Mutations in a 64-residue minibinder against bacterial pyridoxamine 5'-phosphate oxidase

Target, bacterial pyridoxamine 5'-phosphate oxidase: MGEPRITSGPWDSEAIMDFLESTHIPMRLASNGASGPLVQSLWFLVEGGNLWCATQETSLLAQRITRDARVGFEIAGDHPPYRGVRGTGIATILPEDARRVLPTLIERYQGAERTHLSEWLLSRLEREVAIRIAPSTFTSWDYSGRMRS

Starting minibinder: MKESKREKKIKQYNVLAYIESQSGDDGALTKEDIEQLFKYAKESDDPEYRAELEALLEAALESL

Folding the sequences together gives this model.
């Protein structure tokens, strides 16, 4: 796949990536299930132009992606100022990358200090898989200017 | 709320989001996982956060 297509919105590719790298709002990921699409909130990181997250290998999310790799995503706050990114992409389940991705996600969302929570998350690592999402399209919006009046 | 207090709240909400995404329809939390998370919740010095965690974990346990 080539570079993602920006379909609309005020942000160029660099601004979209800067937002995604700086925010800690979880990604809402849409995957396709037998009864229709399901949306879940997932910790994510940006690496090599891709979005990465992790899940347990036995999760229904992993099964849905295995059956249908097409996903949608949104990263946006639910309070003013309203701004964010949405898009589409292709997801791949990559078990070997979990050893890199899960610790990085824990540090990104919880910090580098070792805690009971981080140790518990890492204890699950043997059954964790990484999800790589290669973006196909992005849309951004930024209504933060409405809050300045 | 100050920036450091805001950062703490964001980290807490991200834990709640993580647990919610792993439970219910996704089935990624075992009973043992939920028991470990209850221990984590009891260790919190933030009573509002502890209450939120415990409520979420009770719902997760009931959905097993």
């Amino acid at each position: 796949m080539g570079e993602p297509r920006i379909t609309s919105g005020p942000w160029d590719s660099e601004a979209i990536m800067d937002f995604l790298e700086s925010t800690h709002i979880p990604m809402r990921l849409a995957s396709n299930g037998a009864s229709g699409p399901l949306v879940q909130s997932l910790w994510f990181l940006v690496e090599g132009g891709n979005l990465w997250c992790a899940t347990q290998e036995t999760s229904l999310l992993a099964q849905r992606i295995t059956r249908d790799a097409r996903v949608g995503f949104e990263i946006a706050g639910d309070h003013p100022p309203y701004r964010g990114v949405r898009g589409t992409g292709i997801a791949t389940i990559l078990p070997e990358d979990a050893r890199r991705v899960l610790p990085t996600l824990i540090e990104r969302y919880q910090g580098a200090e070792r805690t009971h929570l981080s140790e518990w998350l890492l204890s699950r690592l043997e059954r964790e898989v990484a999800i790589r999402i290669a973006p196909s399209t992005f849309t951004s919006w930024d209504y933060s200017g409405r809050m300045r009046s | 709320m100050k920036e450091s207090k805001r950062e703490k709240k964001i980290k807490q909400y991200n834990v709640l989001a993580y647990i919610e995404s792993q439970s219910g329809d996704d089935g990624a939390l075992t009973k043992e996982d939920i028991e470990q998370l209850f221990k984590y919740a009891k260790e919190s010095d933030d009573p509002e956060y502890r209450a939120e965690l415990e409520a979420l974990l009770e719902a997760a346990l009931e959905s097993l």

The site combines a hydrophobic patch (target Trp43, Leu117, Trp120 and Leu121) with a positive charge at target Arg124 and a stretch running from target Gln56 to Leu61. The binder's first helix lies against target Trp43, the loop that follows reaches target Leu60, and the second helix covers target Trp120. All structures and outcomes are computed rather than measured, so every statement about binding is a prediction from a modeled interface. Residues belong to the binder unless identified as the target's.

The first variant, with glycine in place of Tyr18 and tyrosine in place of Gln22, is flagged for a large predicted loss of affinity. In the starting design, Tyr18 rests against target Trp43, Trp120 and Leu121, and both of these first-helix residues hydrogen-bond to target Arg124. The variant cannot be placed reliably on the target. Glycine removes the ring and may loosen the helix, although either mutation could contribute.

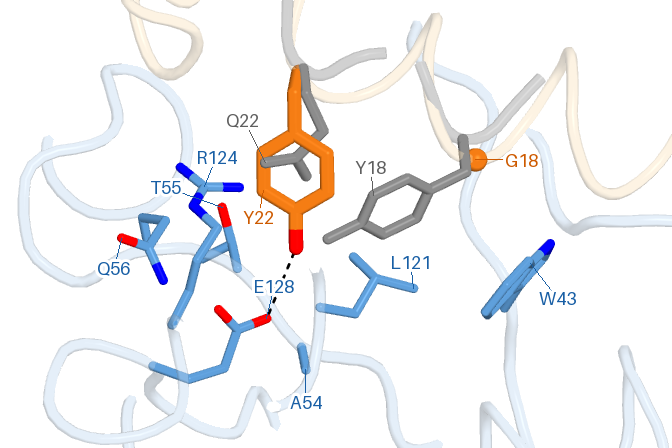
Glycine in place of Tyr18 and tyrosine in place of Gln22 near target Trp43, Leu121 and Arg124, with old side chains gray, new ones orange and target residues blue. In every panel, a dashed line is a polar contact in that particular model; some don't hold up in repeat predictions, and the text doesn't count them.

With proline in place of Asp25 and methionine in place of Leu37, the predicted interaction suffers. Loop position 25 still only grazes target Leu60, and position 37 in the second helix still meets target Trp120. The loop gains some packing, but hydrogen bonds are lost from Gln22 and Ala28 to target Arg124 and from Asp26 to target Leu61, perhaps because proline restricts the backbone.

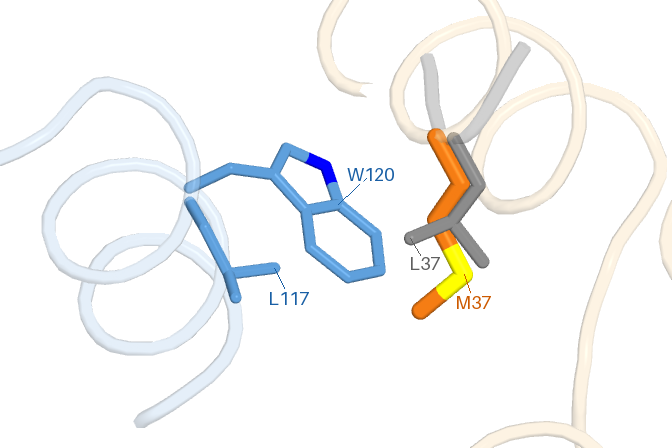
Methionine in place of Leu37, beside target Leu117 and Trp120.

A variant with leucine in place of Lys11 and asparagine in place of Asp33 is predicted to bind far more weakly than the current lead, which is still the starting design. Lys11, in the first helix, lies against target Gln110 and hydrogen-bonds to it through the backbone. Asp33, in the second, hydrogen-bonds to target Trp120 and forms a salt bridge with target Arg124. No dependable complex emerges, and the missing negative charge is one plausible cause.

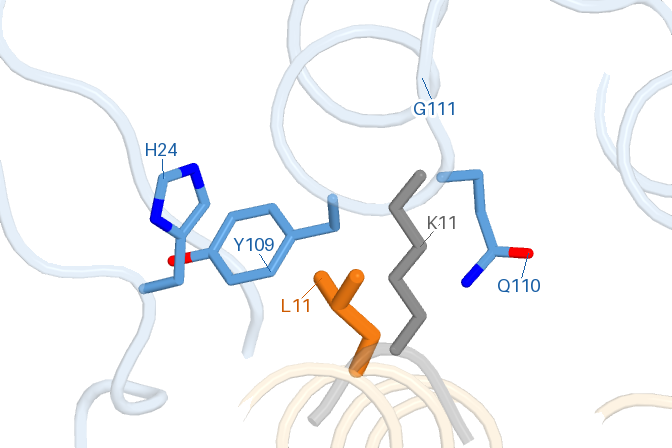
Leucine in place of Lys11, near target His24, Tyr109 and Gln110.

The main point about asparagine in place of Lys11 is that it weakens the modeled interaction. The binder's position becomes uncertain, so the new contacts are unknown. A shorter side chain with less preference for helices may be poorer at maintaining the contact with target Gln110.

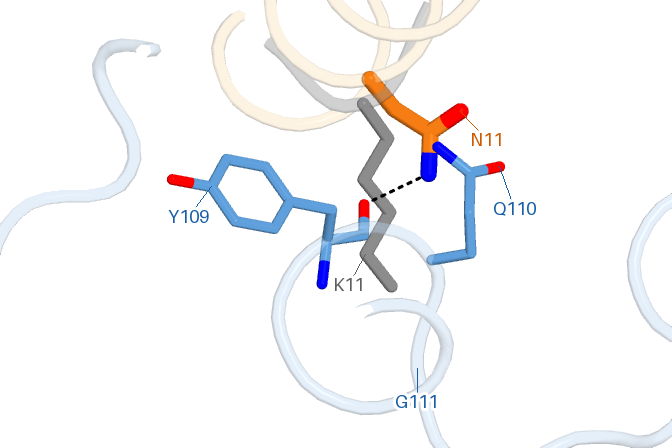
Asparagine in place of Lys11, near target Tyr109, Gln110 and Gly111.

Set against the current lead, a variant with asparagine in place of Gln12 and glutamate in place of Asp26 is expected to bind about equally well. Position 12 has no consistent contact in either form. In the loop, Glu26 gives up a hydrogen bond to target Gln40 but keeps the salt bridge to target Arg64, and it both packs and hydrogen-bonds with target Leu60 and Leu61. The exchange appears balanced, and neither mutation is kept.

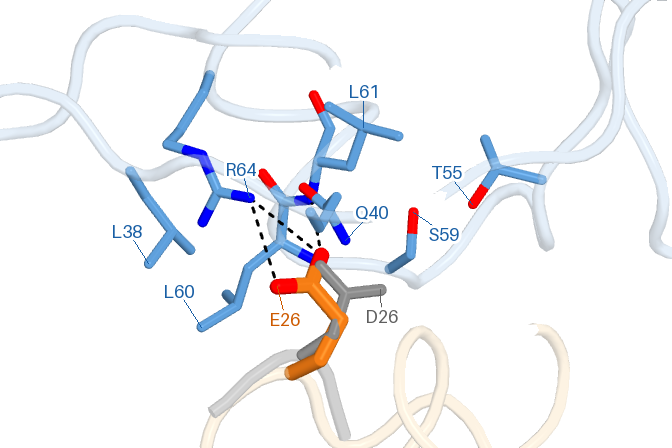
Glutamate in place of Asp26, among target Gln40, Leu60, Leu61 and Arg64.

In short, leucine in place of both Lys11 and Ala17 gives worse predicted binding. Ala17 only brushes target Pro26 and Ser41, and the model is too uncertain to show whether leucine fits there. The loss could also come from disturbing the contact between Lys11 and target Gln110.

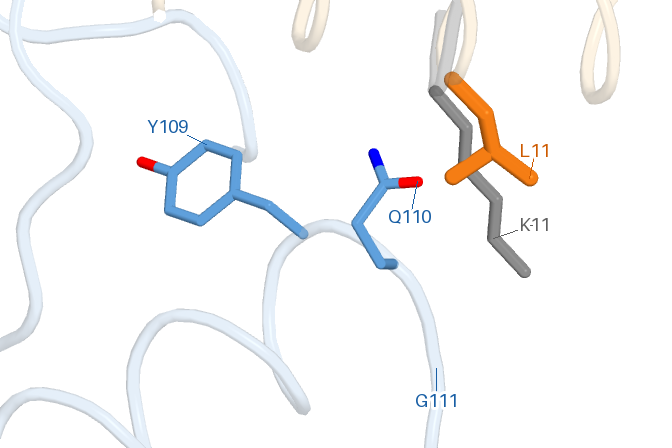
Leucine in place of Lys11, beside target Tyr109, Gln110 and Gly111.

Alanine in place of Asn14 registers as roughly neutral for predicted affinity and is not adopted. This first-helix position loses its hydrogen bond to target His24 and its packing with target Pro26 and Tyr109. It keeps its packing and backbone hydrogen bond with target Trp43, while Ile10 settles against target His24, which may offset the losses.

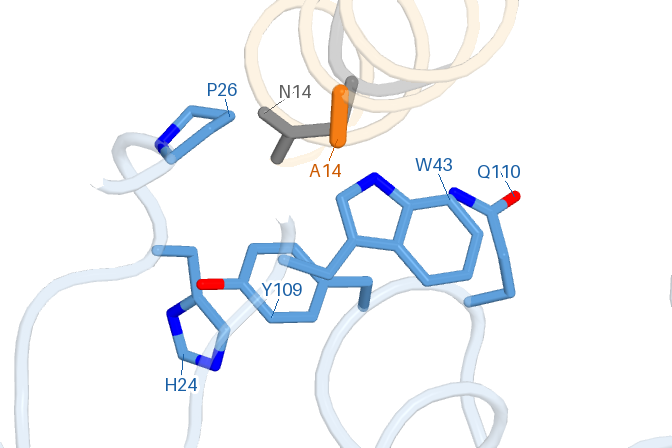
Alanine in place of Asn14, near target His24, Pro26, Trp43 and Tyr109.

With alanine in place of Asp33, the computed interaction suffers severely, and no reliable bound arrangement remains. A methyl group can neither pair with target Arg124 nor accept a hydrogen bond from target Trp120. Because this mutation stands alone, it points to the carboxylate as an anchor of the interface.

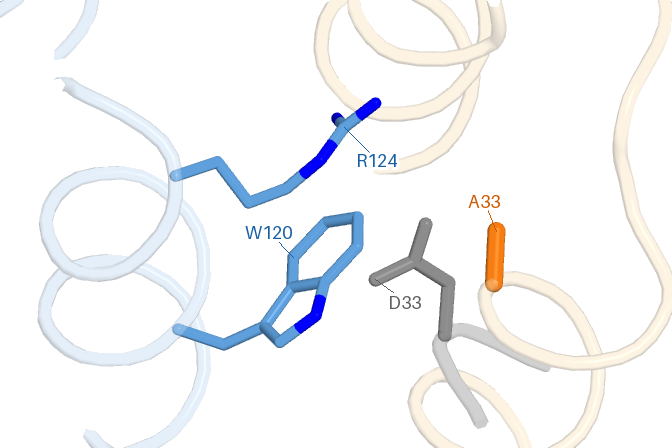
Alanine in place of Asp33, overlaid on the earlier design's pose beside target Trp120 and Arg124.

The next variant has leucine in place of Asp33 and tryptophan in place of Leu37, and is predicted to bind much more weakly than the current lead. Both original residues touch target Trp120, whereas the variant finds no convincing position. Added hydrophobic bulk apparently cannot replace the charge pairing with target Arg124, and the large ring may also crowd the site.

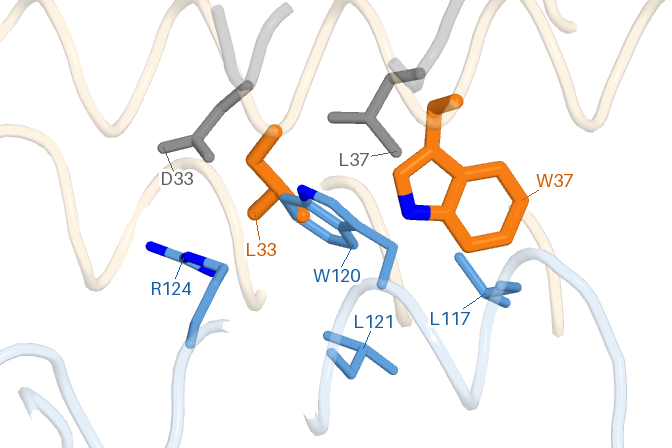
Leucine in place of Asp33 and tryptophan in place of Leu37, overlaid on the earlier design's pose near target Leu117, Trp120 and Arg124.

The finding for isoleucine in place of Gln22 is that it weakens the predicted interaction. Isoleucine makes only glancing contact with target Arg124 where glutamine formed a hydrogen bond, and Tyr18 loses its bond to the same arginine. A branched, nonpolar side chain seems a poor neighbor for this charged group.

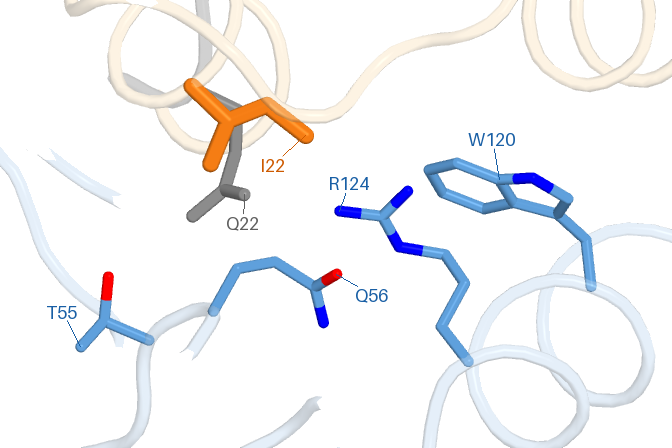
Isoleucine in place of Gln22, near target Gln56, Trp120 and Arg124.

Compared with the current lead, the variant with arginine in place of Ile10 and isoleucine in place of Gly27 is predicted to bind more tightly. Arg10 lies against target His24, which Ile10 hardly reached, and Ile27 gives the loop a hydrophobic contact with target Leu60. Asp25 and Asp26 gain packing with target Leu38 and Leu60 respectively, although the salt bridge to target Arg64 and the contact of Val15 with target Leu117 disappear. The effects of the two mutations cannot be separated, and both pass into the new lead.

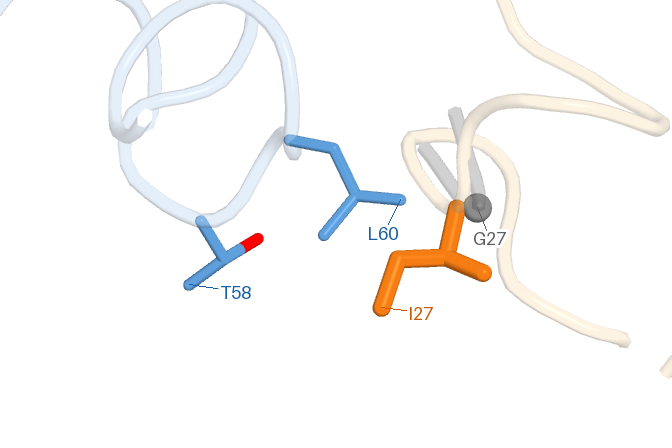
Isoleucine in place of Gly27, beside target Thr58 and Leu60.

The summary for glycine in place of Asn14 and arginine in place of Asp25 is much worse predicted binding. In the current lead, Asn14 sits against target Pro26, Trp43 and Tyr109, and Asp25 against target Leu38. The variant yields no trustworthy complex. A more flexible helix, the reversed loop charge or both could be responsible.

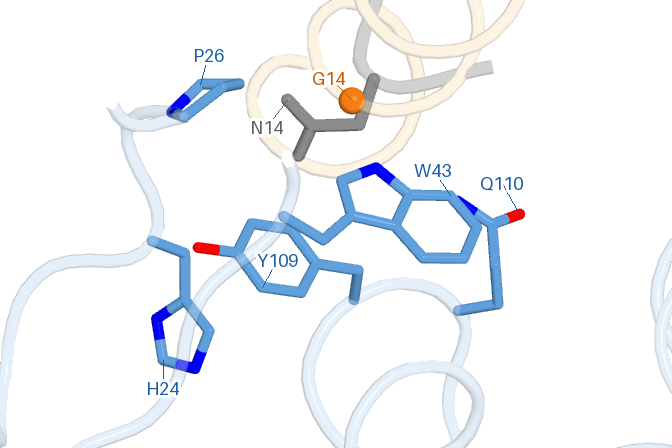
Glycine in place of Asn14, near target His24, Pro26, Trp43 and Tyr109.

Phenylalanine in place of Tyr18 registers little change in predicted affinity and is not retained. The ring still fits against target Trp43, Trp120 and Leu121, while positions 18 and 22 both lose their hydrogen bonds to target Arg124. Ring packing therefore seems to matter more than the hydroxyl. The same two bonds vanish with Ile22, so their loss alone probably does not explain that result.

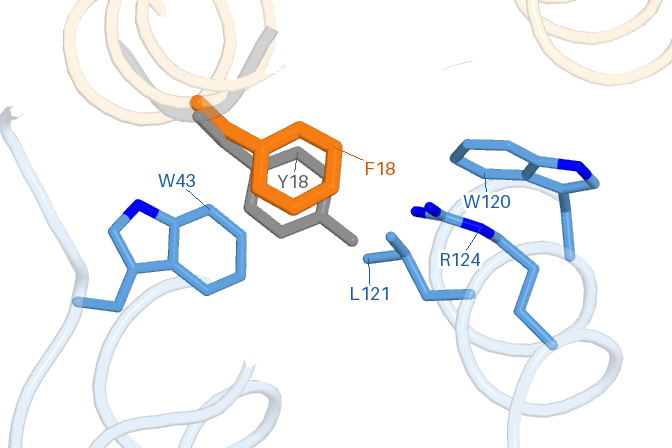
Phenylalanine in place of Tyr18, among target Trp43, Trp120, Leu121 and Arg124.

With aspartate in place of Gln22, the modeled interaction suffers greatly. An acid might seem a natural partner for target Arg124, to which glutamine hydrogen-bonds, yet the variant has no well-defined placement. The contacts do not explain this, though aspartate's shorter reach and low helix propensity are possible factors.

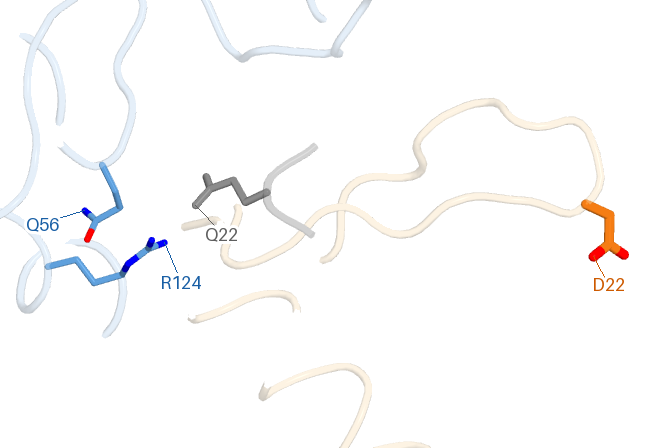
Aspartate in place of Gln22, overlaid on the earlier design's pose near target Gln56 and Arg124.

Evaluated again, now alongside Arg10 and Ile27, alanine in place of Asn14 gives stronger predicted binding than the current lead and is carried forward. The contacts with target His24 and Pro26 are lost as before, but this time alanine touches target Tyr109 as well as Trp43. Alanine favors helices, and Arg10 may make a second contact with target His24 dispensable. The value of this mutation evidently depends on the surrounding sequence.

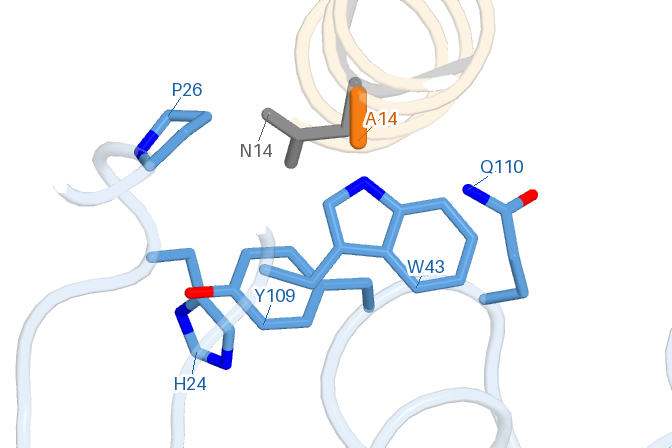
Alanine in place of Asn14, with target His24, Trp43, Tyr109 and Gln110.

The notable effect of isoleucine in place of Ala14, asparagine in place of Asp33 and leucine in place of Glu43 is a sharp weakening of the predicted interaction. Together they put a branched residue where alanine meets target Trp43, remove the charge facing target Arg124, and remove a hydrogen-bond partner of target His116. No credible bound structure results. The change at position 33 is a likely contributor, given the other variants there, but it is not isolated.

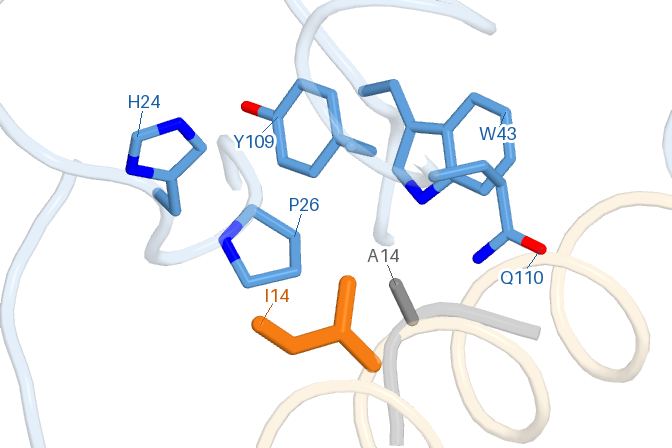
Isoleucine in place of Ala14, near target Pro26, Trp43 and Tyr109.

Relative to the current lead, a variant with asparagine in place of Ala14 and glycine in place of Ile27 is expected to bind more weakly. Asn14 recovers its hydrogen bond to target His24, and some contacts with target Leu117 and Trp120 return. The loop, however, loses packing with target Leu38 and Leu60 and a hydrogen bond to the latter. The result supports Ala14 and Ile27 as a pair.

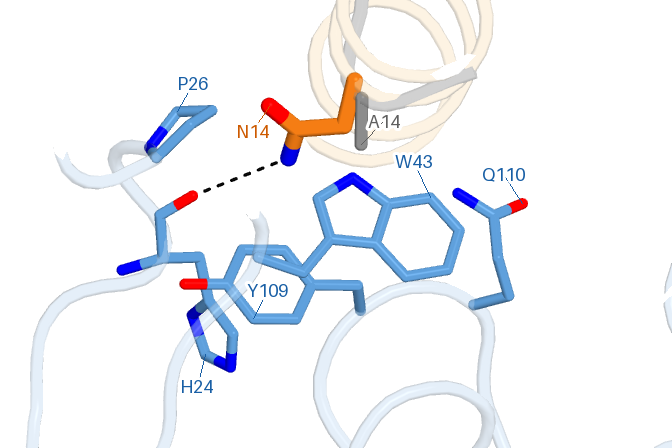
Asparagine in place of Ala14, near target His24, Pro26 and Trp43.

In brief, valine in place of Ala17, with threonine in place of both Ala28 and Gln36, gives better predicted binding. Val17 sits against target Pro26 and Ser41, which alanine scarcely reached. Thr28 preserves the contacts with target Gln56, Ser59 and Arg124, and Thr36 stays on target Trp120. That tryptophan regains packing from Leu29 and a hydrogen bond from Asp33, while Ser21 loses its bonds to target Gln40 and Ser41. Better filling at position 17 is a plausible explanation, but credit belongs to the three together, and this variant becomes the current lead.

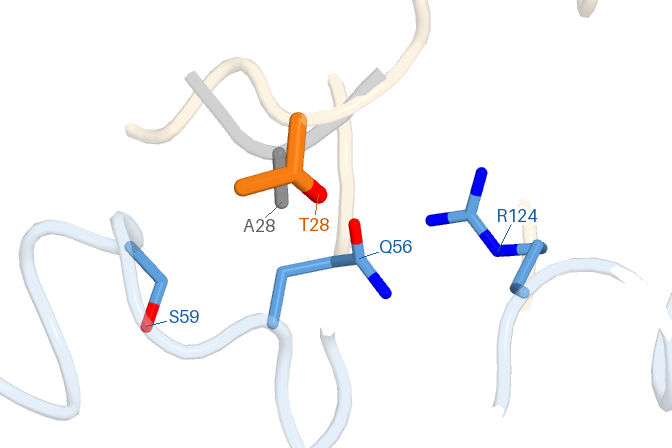
Threonine in place of Ala28, beside target Gln56, Ser59 and Arg124.

Asparagine in place of Asp25 is marked as making little difference to predicted affinity and is not kept. Packing against target Leu38 fades to light contact with target Leu38 and Leu60. Neither that packing nor the negative charge appears essential.

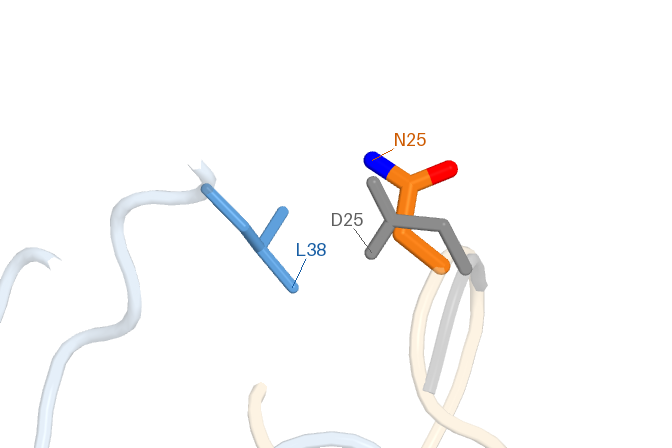
Asparagine in place of Asp25, beside target Leu38.

The best design overall carries Arg10, Ala14, Val17, Ile27, Thr28 and Thr36. It is predicted to bind far better than the starting design, and its interface is modeled with confidence.

Final minibinder: MKESKREKKRKQYAVLVYIESQSGDDITLTKEDIETLFKYAKESDDPEYRAELEALLEAALESL

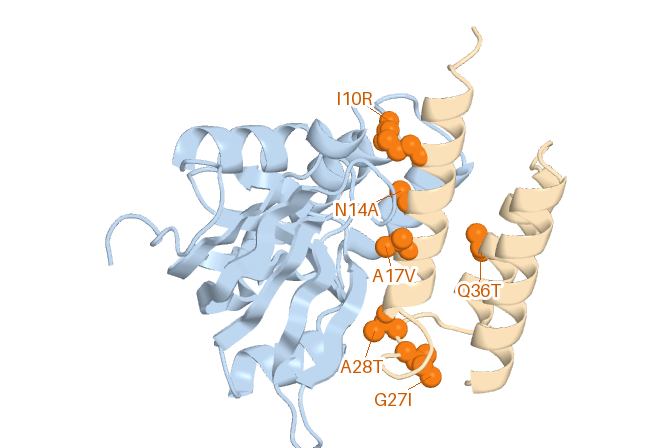
The final complex, with the target pale blue, the binder pale orange and side chains that differ from the start as orange spheres.

The predictions favor a binder organized around target Trp43, Trp120 and Arg124. The clearest preference is for aspartate at position 33, which engages target Trp120 and Arg124, while Leu29, Thr36 and Leu37 surround the same tryptophan. In the first helix, they favor an aromatic ring at position 18, either tyrosine or phenylalanine, along with lysine at 11 against target Gln110 and glutamine at 22 beside target Arg124. In the loop, either acid appears to serve at position 26, bonding to the backbone of target Leu60 and Leu61, and position 25 accepts aspartate or asparagine.

Predicted gains come from Arg10 with Ile27, from a small alanine at 14 once that pair is present, and from Val17 with Thr28 and Thr36. These mostly adjust packing around the central contacts, although Ile27 is not among the steady contacts in the final model. The predictions argue against removing the charge at 33, placing asparagine at 11, or placing isoleucine or aspartate at 22. Glycine at 14 or 18, isoleucine at 14, leucine at 11 or 17, proline or arginine at 25, and methionine or tryptophan at 37 also warrant caution, though each is seen only in combination with other mutations.